Biochemist: The target is a GIY-YIG domain-containing protein from Burkholderiales, and the binder is an antibody Fv, numbered sequentially along each chain.

Target: MEFHLDANGTDGTRPLLYMWEIHDAQTGELRGRYVGKAVRGSRRPRNHYARNVRRLLASLPYRKCNPDGFRKVHRALATAVLKGDRITLTLLRNVGAEEDINEAERATIEATGCTLNG

Starting design: VH: QVQLVESGGGVVRPGRSLRLSCAASGFIVFQEGMNWVRQAPGKGLEWVAYISPFSSRIYYRDSVKGRFTISRDDSKNTLYLQMNSLRTEDTAVYYCAREDVIDLSEDLNIQIMDVWGLGTTVTVSS VL: DIVMTQSPLSLSVTPGEPASISCRSSQSLLDDDGFNLLDWYLQKPGHSPQLLIYLASNRFSGVPDRFSGSGSGTEYTLKISRVEAEDVGVYYCMQSLHYPYTFGQGTKLEIK

Computed backbone of the complex, before any changes:
């Protein structure tokens, strides 16, 4: 899965919030947005989604006991790959040690109007 | 405004064919698991067929295997059920249903049939 | 196939009174992740089915809190704390653990 990374001045080795966005290749229209958290830095969002998209497009199961359990964001990213849409990963900000990263994630999902969280 | 609208039902003699359509709006059919479920007059619900996201897996109930084919057309955002060699016991209202995924946690999710169509009636009689 | 057995098959309830519907499966519906793959549907007269409860006990969006589900393994219950006129219809349990997906026979709820 090819995507554009915007590190946005974040420290990729520290906890952070990130956002996936999909824009239509022809019109530039926003097709979907997903916000997530990375407790151990940016390596997880860089790899987790690409792996699941690759499995989905190869007709491999999500899990043995839940073979069609790919999440909404995995399915939307895989469709974007098939259509050649623009995929962007933005590292939104770092989350401080005193901040609850789960609350920061929830607040950001609400504030950005995400369509793929769920 | 997620909607499913079935069409293509009718009255036919045994041995004939029909193709049911399920037009979807508000979501991408190719991304979802889709089901056909039927209900014979005065009877309960009966699952018929399933097609997985990205068409990776297809399942049928035994009584329709080899006669029915579930498919979809991404360009029309439409699910189909091709029904061949129809029998009187295939008489029913046919519903399409979306199998949506709900994310319970980052690595944990489940699927539910959350949106159902209005149904289209198939009557097989001599 | 997993056989789903509902009881009773018919209920007549005075408005404001509780109702309880049982669903039994021929084998455990517990998956490897600890979920009970049992859903409840309502089909109102003249309408298509609508989801009420998923994973045995979770209310679907927009479902009133007078509906509750419970159970595990092979035994499941749908309860309506106070039946209203809009609750009339046929209630189905369904398992999604193994294909073919299978429904109970249905329980018809009527108002006295």
């Amino acid at each position: 899965m090819e995507f554009h990374l915007d590190a946005n001045g974040t420290d990729g080795t520290r906890p952070l919030l990130y956002m996936w966005e999909i824009h239509d290749a022809q019109t530039g229209e926003l097709r979907g947005r997903y916000v997530g958290k990375a407790v151990r830095g940016s390596r997880r969002p860089r790899n987790h989604y690409a792996r699941n998209v690759r499995r989905l497009l190869a007709s491999l199961p999500y899990r043995k006991c839940n073979p069609d359990g790919f999440r909404k964001v995995h399915r939307a990213l895989a469709t974007a790959v098939l259509k050649g849409d623009r995929i962007t990963l933005t590292l939104l900000r770092n989350v401080g040690a005193e901040e609850d990263i789960n609350e920061a994630e929830r607040a950001t999902i609400e504030a950005t109007g995400c369509t793929l969280n769920g | 405004q997620v909607q499913l609208v079935e069409s293509g039902g009718g009255v036919v003699r045994p041995g004939r064919s029909l193709r049911l359509s399920c037009a979807a709006s508000g979501f991408i059919v190719f991304q979802e698991g889709m089901n056909w479920v039927r209900q014979a007059p005065g009877k309960g619900l009966e699952w018929v067929a399933y097609i997985s996201p990205f068409s990776s897996r297809i399942y049928y109930r035994d009584s329709v295997k080899g006669r029915f084919t579930i498919s979809r057309d991404d360009s029309k955002n439409t699910l189909y059920l091709q029904m061949n060699s129809l029998r009187t016991e295939d008489t029913a209202v046919y519903y399409c249903a979306r199998e949506d995924v709900i994310d319970l946690s980052e690595d944990l999710n489940i699927q539910i049939m959350d949106v159902w169509g209005l149904g289209t009636t198939v009557t097989v009689s001599s | 196939d997993i056989v789903m057995t509902q009881s009773p098959l018919s209920l007549s309830v005075t408005p404001g009174e509780p109702a309880s519907i049982s669903c039994r499966s021929s084998q455990s519906l517990l998956d490897d992740d600890g979920f009970n793959l049992l859903d409840w549907y309502l089909q109102k007269p003249g309408h298509s089915p609508q989801l009420l409860i998923y994973l045995a006990s979770n209310r679907f969006s927009g479902v009133p809190d007078r509906f509750s589900g419970s159970g595990s393994g092979t035994e499941y219950t749908l309860k309506i704390s106070r039946v209203e006129a809009e609750d009339v219809g046929v209630y189905y349990c369904m398992q999604s653990l193994h294909y073919p997906y299978t429904f109970g026979q249905g329980t018809k709820l009527e108002i006295k």

Where is the site?

Structural biologist: It spans helical target residues, including L56, L57, R75 and L82, and the loop from S59 to R71. The structures are models, and every statement about binding is a prediction from them rather than a measurement.

Biochemist: What happens with VH F54Y and D100G?

Structural biologist: VH F54 rests against target L56, L57, R75, A78, T79 and L82, while VH D100 forms a salt bridge with target K72. The candidate comes out far behind in the prediction, with no reliable placement. A hydroxyl may suit that largely nonpolar patch poorly, though either change could be responsible.

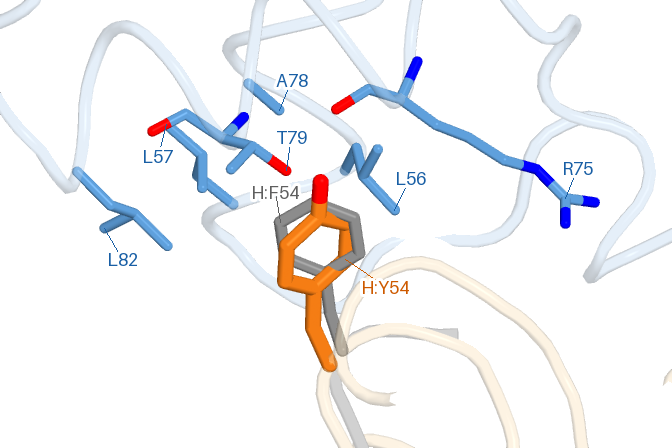
VH F54Y near target L56, L57 and L82, with the old side chain gray, the new one orange and target residues blue. Dashes in these pictures mark polar contacts in a single prediction; some don't hold up in repeat predictions, and the text doesn't count them.

Biochemist: And VH V101Y with D107L?

Structural biologist: The valine lies against target R71, K72 and R75, and the aspartate pairs with target R44. These changes are predicted to weaken binding greatly. The docking is uncertain, so crowding by the larger tyrosine is only a guess.

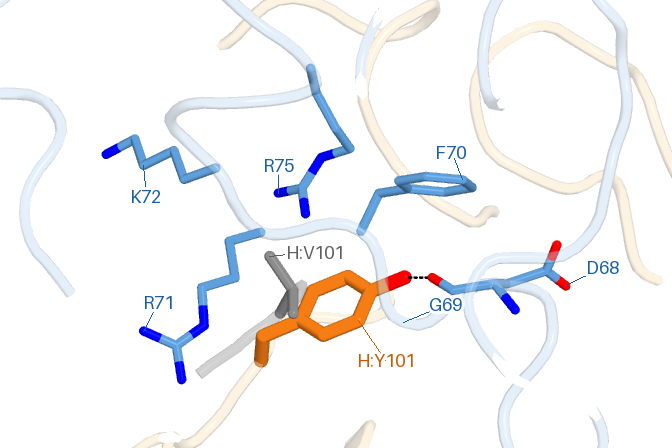
VH V101Y beside target R71, K72 and R75.

Biochemist: What about VH F54M and L108F?

Structural biologist: The original phenylalanine covers the leucine-rich patch, whereas VH L108 only grazes target R63. This candidate falls far behind in the prediction and has no dependable pose. Methionine is hydrophobic but may be a poor substitute for a flat, rigid ring.

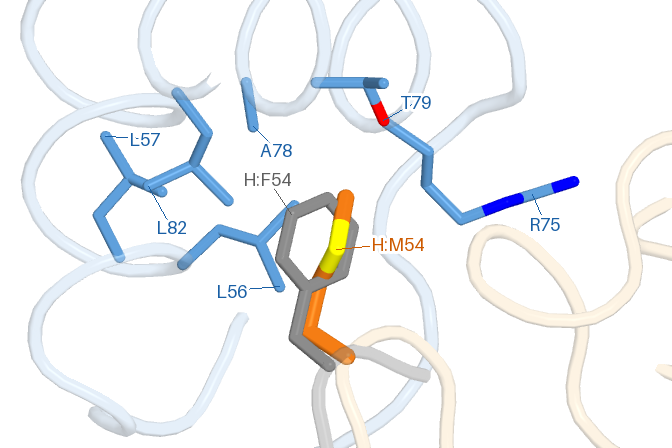
VH F54M among target L56, L57, A78 and L82.

Biochemist: How do VH F54G and N109R fare?

Structural biologist: Besides that same ring, they replace an asparagine hydrogen-bonded to target N66 and the G69 backbone. Predicted binding weakens sharply, with no trustworthy contacts. Glycine presumably leaves the patch bare, and arginine may be too long for the spot beside the loop.

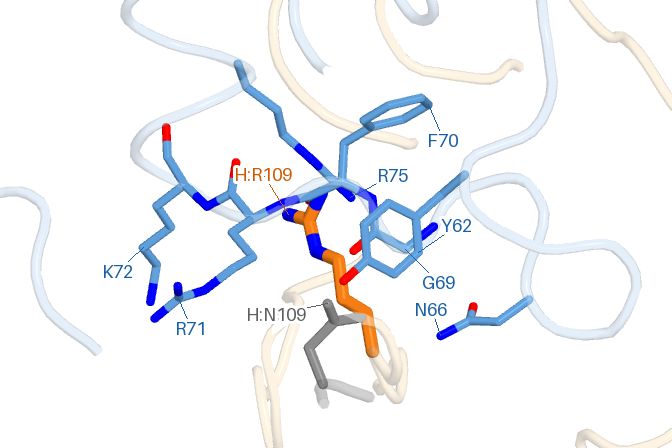
VH N109R near target Y62, N66 and G69.

Biochemist: What of VH Q31E with D107Y?

Structural biologist: The glutamine touches and hydrogen-bonds to target R75 and T79, and the aspartate bridges to target R44. The pair comes out ahead in the prediction and becomes the current lead. VH E31 keeps those contacts, while VH Y107 gives up the bridge and brushes target R63. VH D100 also loses its bridge to target K72. A negative charge near target R75 may help, but the contacts alone don't explain the gain.

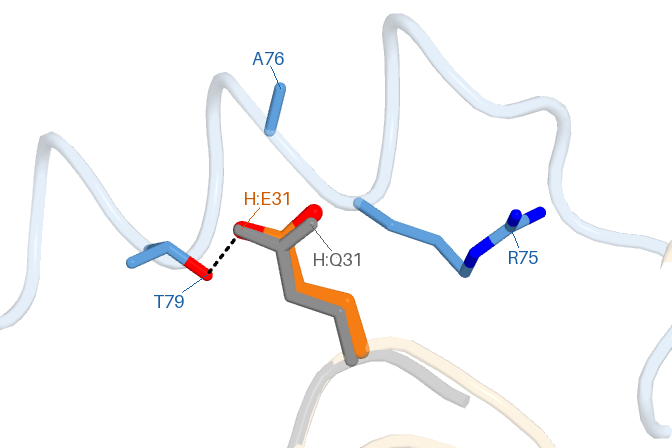
VH Q31E beside target R75, A76 and T79.

Biochemist: From there, what do VH E31Q and Q111E do?

Structural biologist: VH E31 contacts target R75 and T79, and VH Q111 hydrogen-bonds to target N66 and the D68 backbone. The candidate lands far behind in the prediction, its placement unresolved. The starting design accommodates VH Q31, so I suspect the new acid close to target D68.

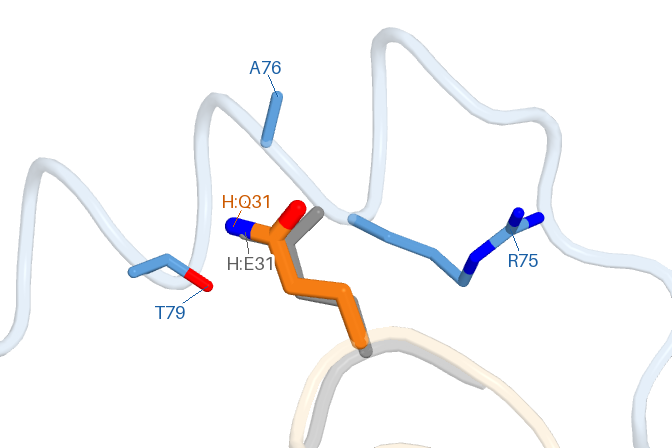
VH E31Q beside target R75, A76 and T79.

Biochemist: And VH Y50T plus N109L?

Structural biologist: The tyrosine hydrogen-bonds to target D68, and the asparagine to target Y62, N66 and G69. Binding is predicted to weaken greatly, and no clear pose emerges. Threonine may not reach as far as tyrosine, and leucine's side chain cannot form hydrogen bonds.

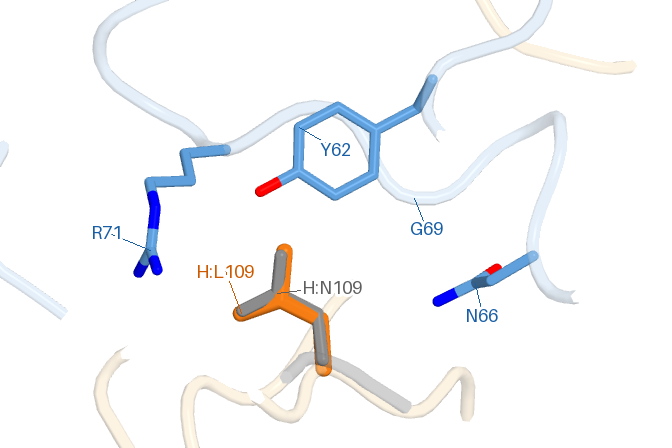
VH N109L near target Y62, N66 and G69.

Biochemist: How about VH Y107Q and Q111Y?

Structural biologist: VH Y107 just brushes target R63, while VH Q111 bonds to target N66 and D68. In the prediction, this finishes far behind the current lead. Without a credible complex, I can only suggest that a bulky ring fits poorly where glutamine meets the loop.

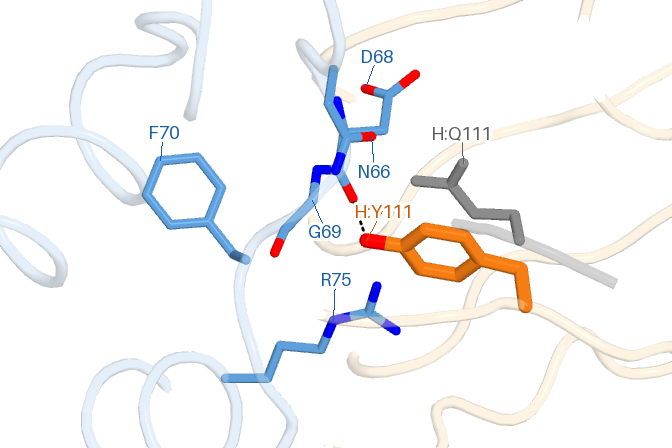
VH Q111Y near target N66, D68 and G69.

Biochemist: Suppose the changes are VH Y50H and D103R.

Structural biologist: The tyrosine bonds to target D68, and the aspartate forms a salt bridge with target R71. The candidate comes out about level in the prediction, so the current lead stays. Histidine hardly reaches target D68, and arginine lies against target R71 despite their like charges. VH Y107 gains a backbone hydrogen bond to target Y62. That may compensate, or the two lost interactions may matter little.

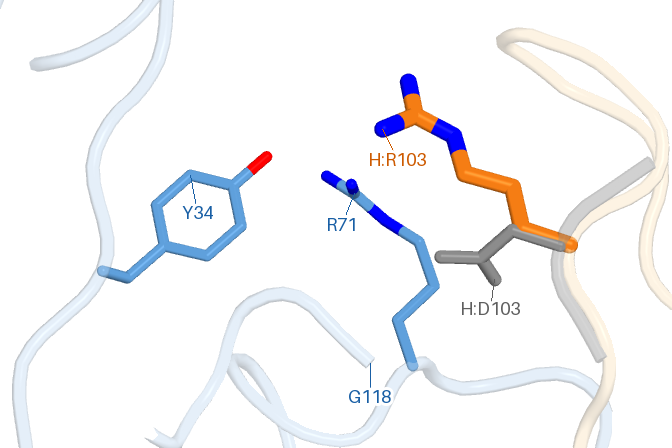
VH D103R with target Y34, R71 and G118.

Biochemist: What comes of VH F30V with V101Y?

Structural biologist: VH F30 lightly touches target L82, and VH V101 sits against target G69 and R75. The pair is predicted to weaken binding severely, leaving the docking in doubt. Both candidates with VH Y101 fare badly, which suggests limited room there, although neither isolates it.

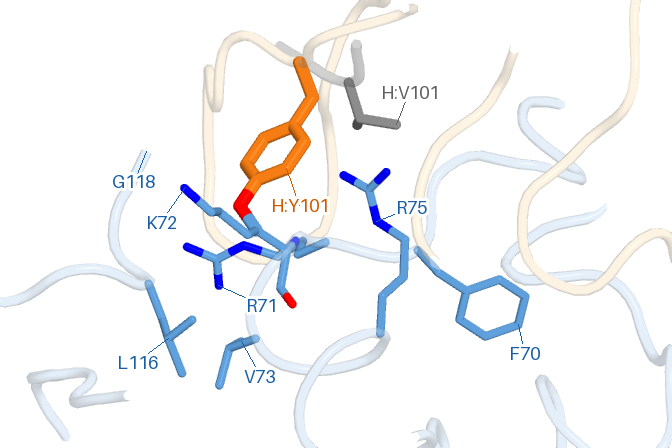
VH V101Y near target R71, K72 and R75.

Biochemist: And VH E99M with D103E?

Structural biologist: VH E99 has no consistent target contact, and VH D103 pairs with target R71. Predicted binding is essentially unchanged, so neither change is kept. Methionine makes no lasting contact either, the longer acid preserves the bridge, and VH Q111 gains packing against target D68. The chemistry at the interface probably changes too little to matter.

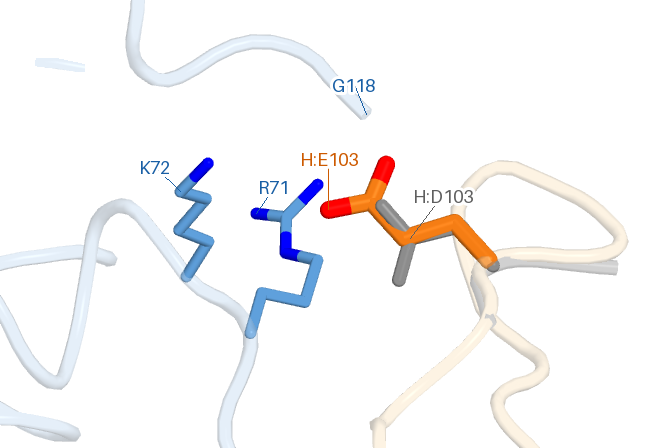
VH D103E beside target R71, K72 and G118.

Biochemist: Where do VH E32R and F54V land?

Structural biologist: The glutamate forms a salt bridge with target R75, and the phenylalanine covers the adjoining nonpolar patch. They land far behind in the prediction, with no convincing pose. Arginine could repel target R75, and valine is probably too small to span the patch.

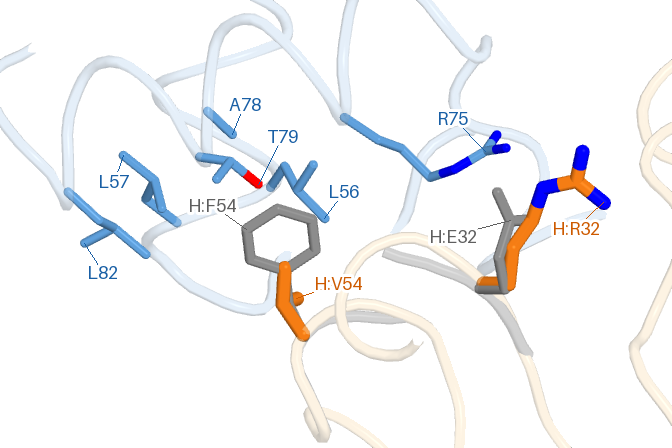
VH F54V and E32R with target L56, L57, R75 and L82.

Biochemist: What about VH D103E with N109T?

Structural biologist: The aspartate pairs with target R71, and the asparagine bonds to target Y62, N66 and G69. These changes are predicted to strengthen binding, and both enter the current lead. VH E103 keeps the bridge and reaches target G118. VH T109 drops the bond to target Y62, keeps the others and adds a side-chain bond to target N66. Elsewhere, VH D100 and V101 regain bonds to target K72, and the VH Y107 backbone bonds to target Y62. Threonine's compact hydroxyl plausibly suits the loop, especially as VH D103E brings no gain alongside E99M, but neither change appears alone.

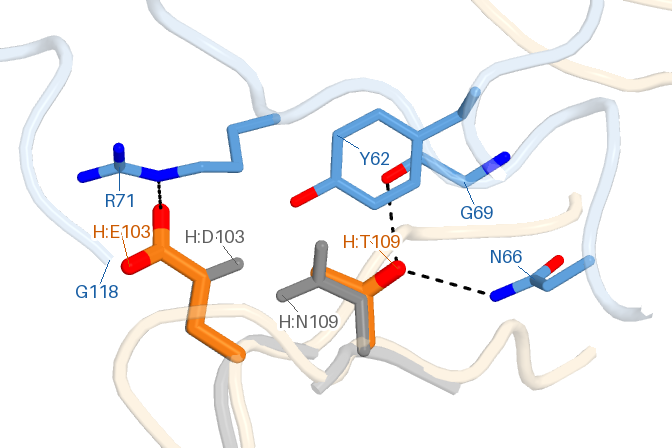
VH N109T and D103E with target N66, G69, R71 and G118.

Biochemist: How do VH S56N and Q111Y compare with that?

Structural biologist: The serine touches and hydrogen-bonds to target S59, and the glutamine bonds to target N66. The candidate trails far behind in the prediction and cannot be placed reliably. Tyrosine at VH 111 is again suspect, though the larger asparagine could also interfere.

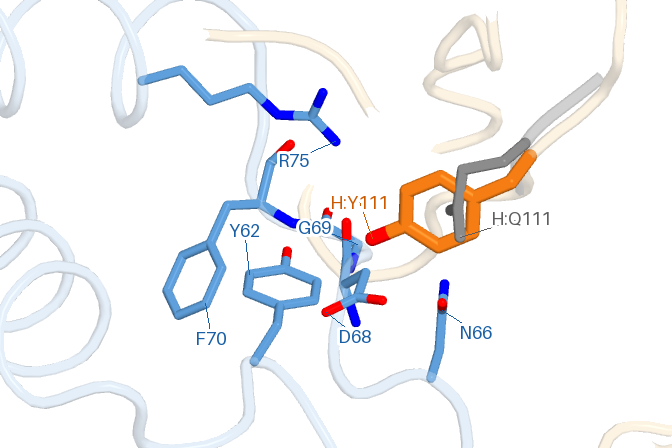
VH Q111Y near target N66, D68 and F70.

Biochemist: And VH S52G with R57H?

Structural biologist: The serine skims target D68. The arginine forms a salt bridge with that residue and bonds to the backbones of target S59 and P67. This pair is predicted to weaken binding and is dropped. Glycine still skims target D68, while histidine touches target P67 and hydrogen-bonds to D68. VH S56 switches from target S59 to D68, and VH Q111 gains a bond to that aspartate's backbone. These additions apparently fail to replace arginine's reach and charge.

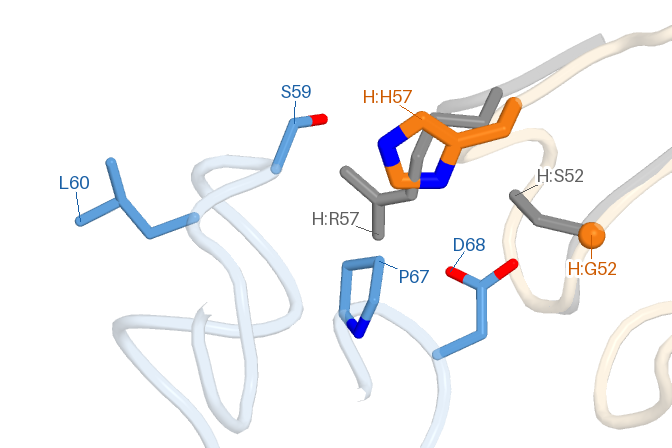
VH R57H and S52G with target S59, P67 and D68.

Biochemist: What do VH D100H and VL H98K give?

Structural biologist: VH D100 bridges to target K72, and VL H98 has no stable target contact. The candidate comes out ahead in the prediction and becomes the current lead. Neither new residue holds a contact. However, VH E106 gains a salt bridge with target K37, VH E103 bonds to the target K72 backbone, and VH S52 settles against target D68. The backbone bonds from VH V101 and Y107 disappear. The benefit seems indirect and cannot be assigned to either change.

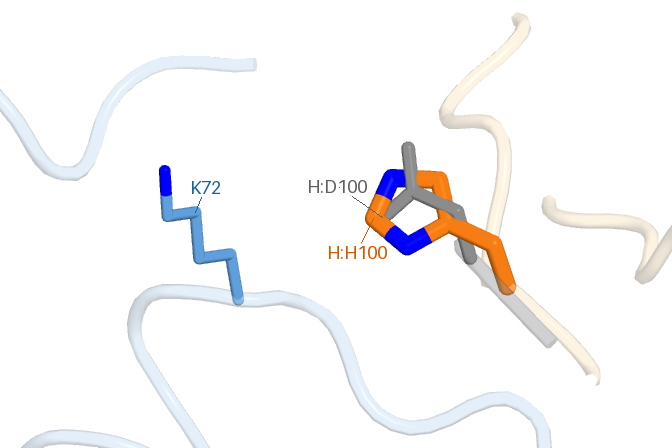
VH D100H near target K72.

Biochemist: Which design is best overall?

Structural biologist: That one, carrying VH Q31E, D100H, D103E, D107Y and N109T, plus VL H98K. It comes out far ahead of the start in the prediction, with a confidently modeled interface.

Final design: VH: QVQLVESGGGVVRPGRSLRLSCAASGFIVFEEGMNWVRQAPGKGLEWVAYISPFSSRIYYRDSVKGRFTISRDDSKNTLYLQMNSLRTEDTAVYYCAREHVIELSEYLTIQIMDVWGLGTTVTVSS VL: DIVMTQSPLSLSVTPGEPASISCRSSQSLLDDDGFNLLDWYLQKPGHSPQLLIYLASNRFSGVPDRFSGSGSGTEYTLKISRVEAEDVGVYYCMQSLKYPYTFGQGTKLEIK

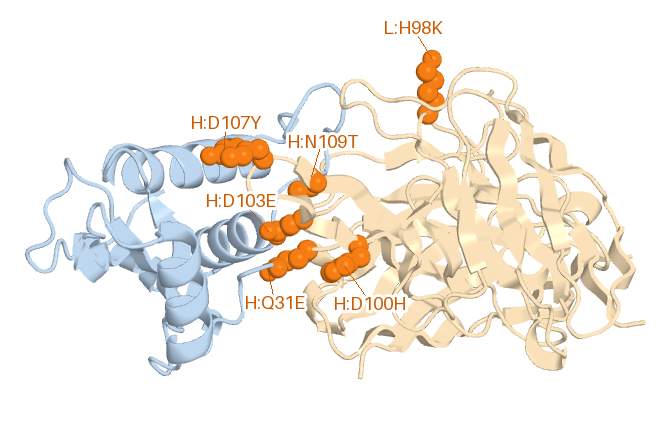
The whole final complex, with the target pale blue, the binder pale orange and side chains that differ from the start as orange spheres.

Biochemist: So what does this target want from a binder?

Structural biologist: The changes come in pairs, so preferences at single positions are inferences. The predictions favor phenylalanine at VH 54 on the patch around target L56, L57 and L82. Around target R75, they favor acids at VH 31 and 32 and a compact valine at VH 101. Along the target loop, they favor well-fitted polar groups: serine at VH 56 for target S59, arginine at VH 57 for target D68, and threonine at VH 109 with glutamine at VH 111 for target N66 and the nearby backbone.

Acids at VH 103, VH 106 and VL 33 meet the target's other basic residues, but not every salt bridge seems necessary, since candidates losing those at VH 100, 103 or 107 can hold level or move ahead. The predictions argue against replacing VH F54 or R57, reversing the charge at VH 32, or placing tyrosine at VH 101, leucine or arginine at VH 109, or tyrosine or glutamate at VH 111.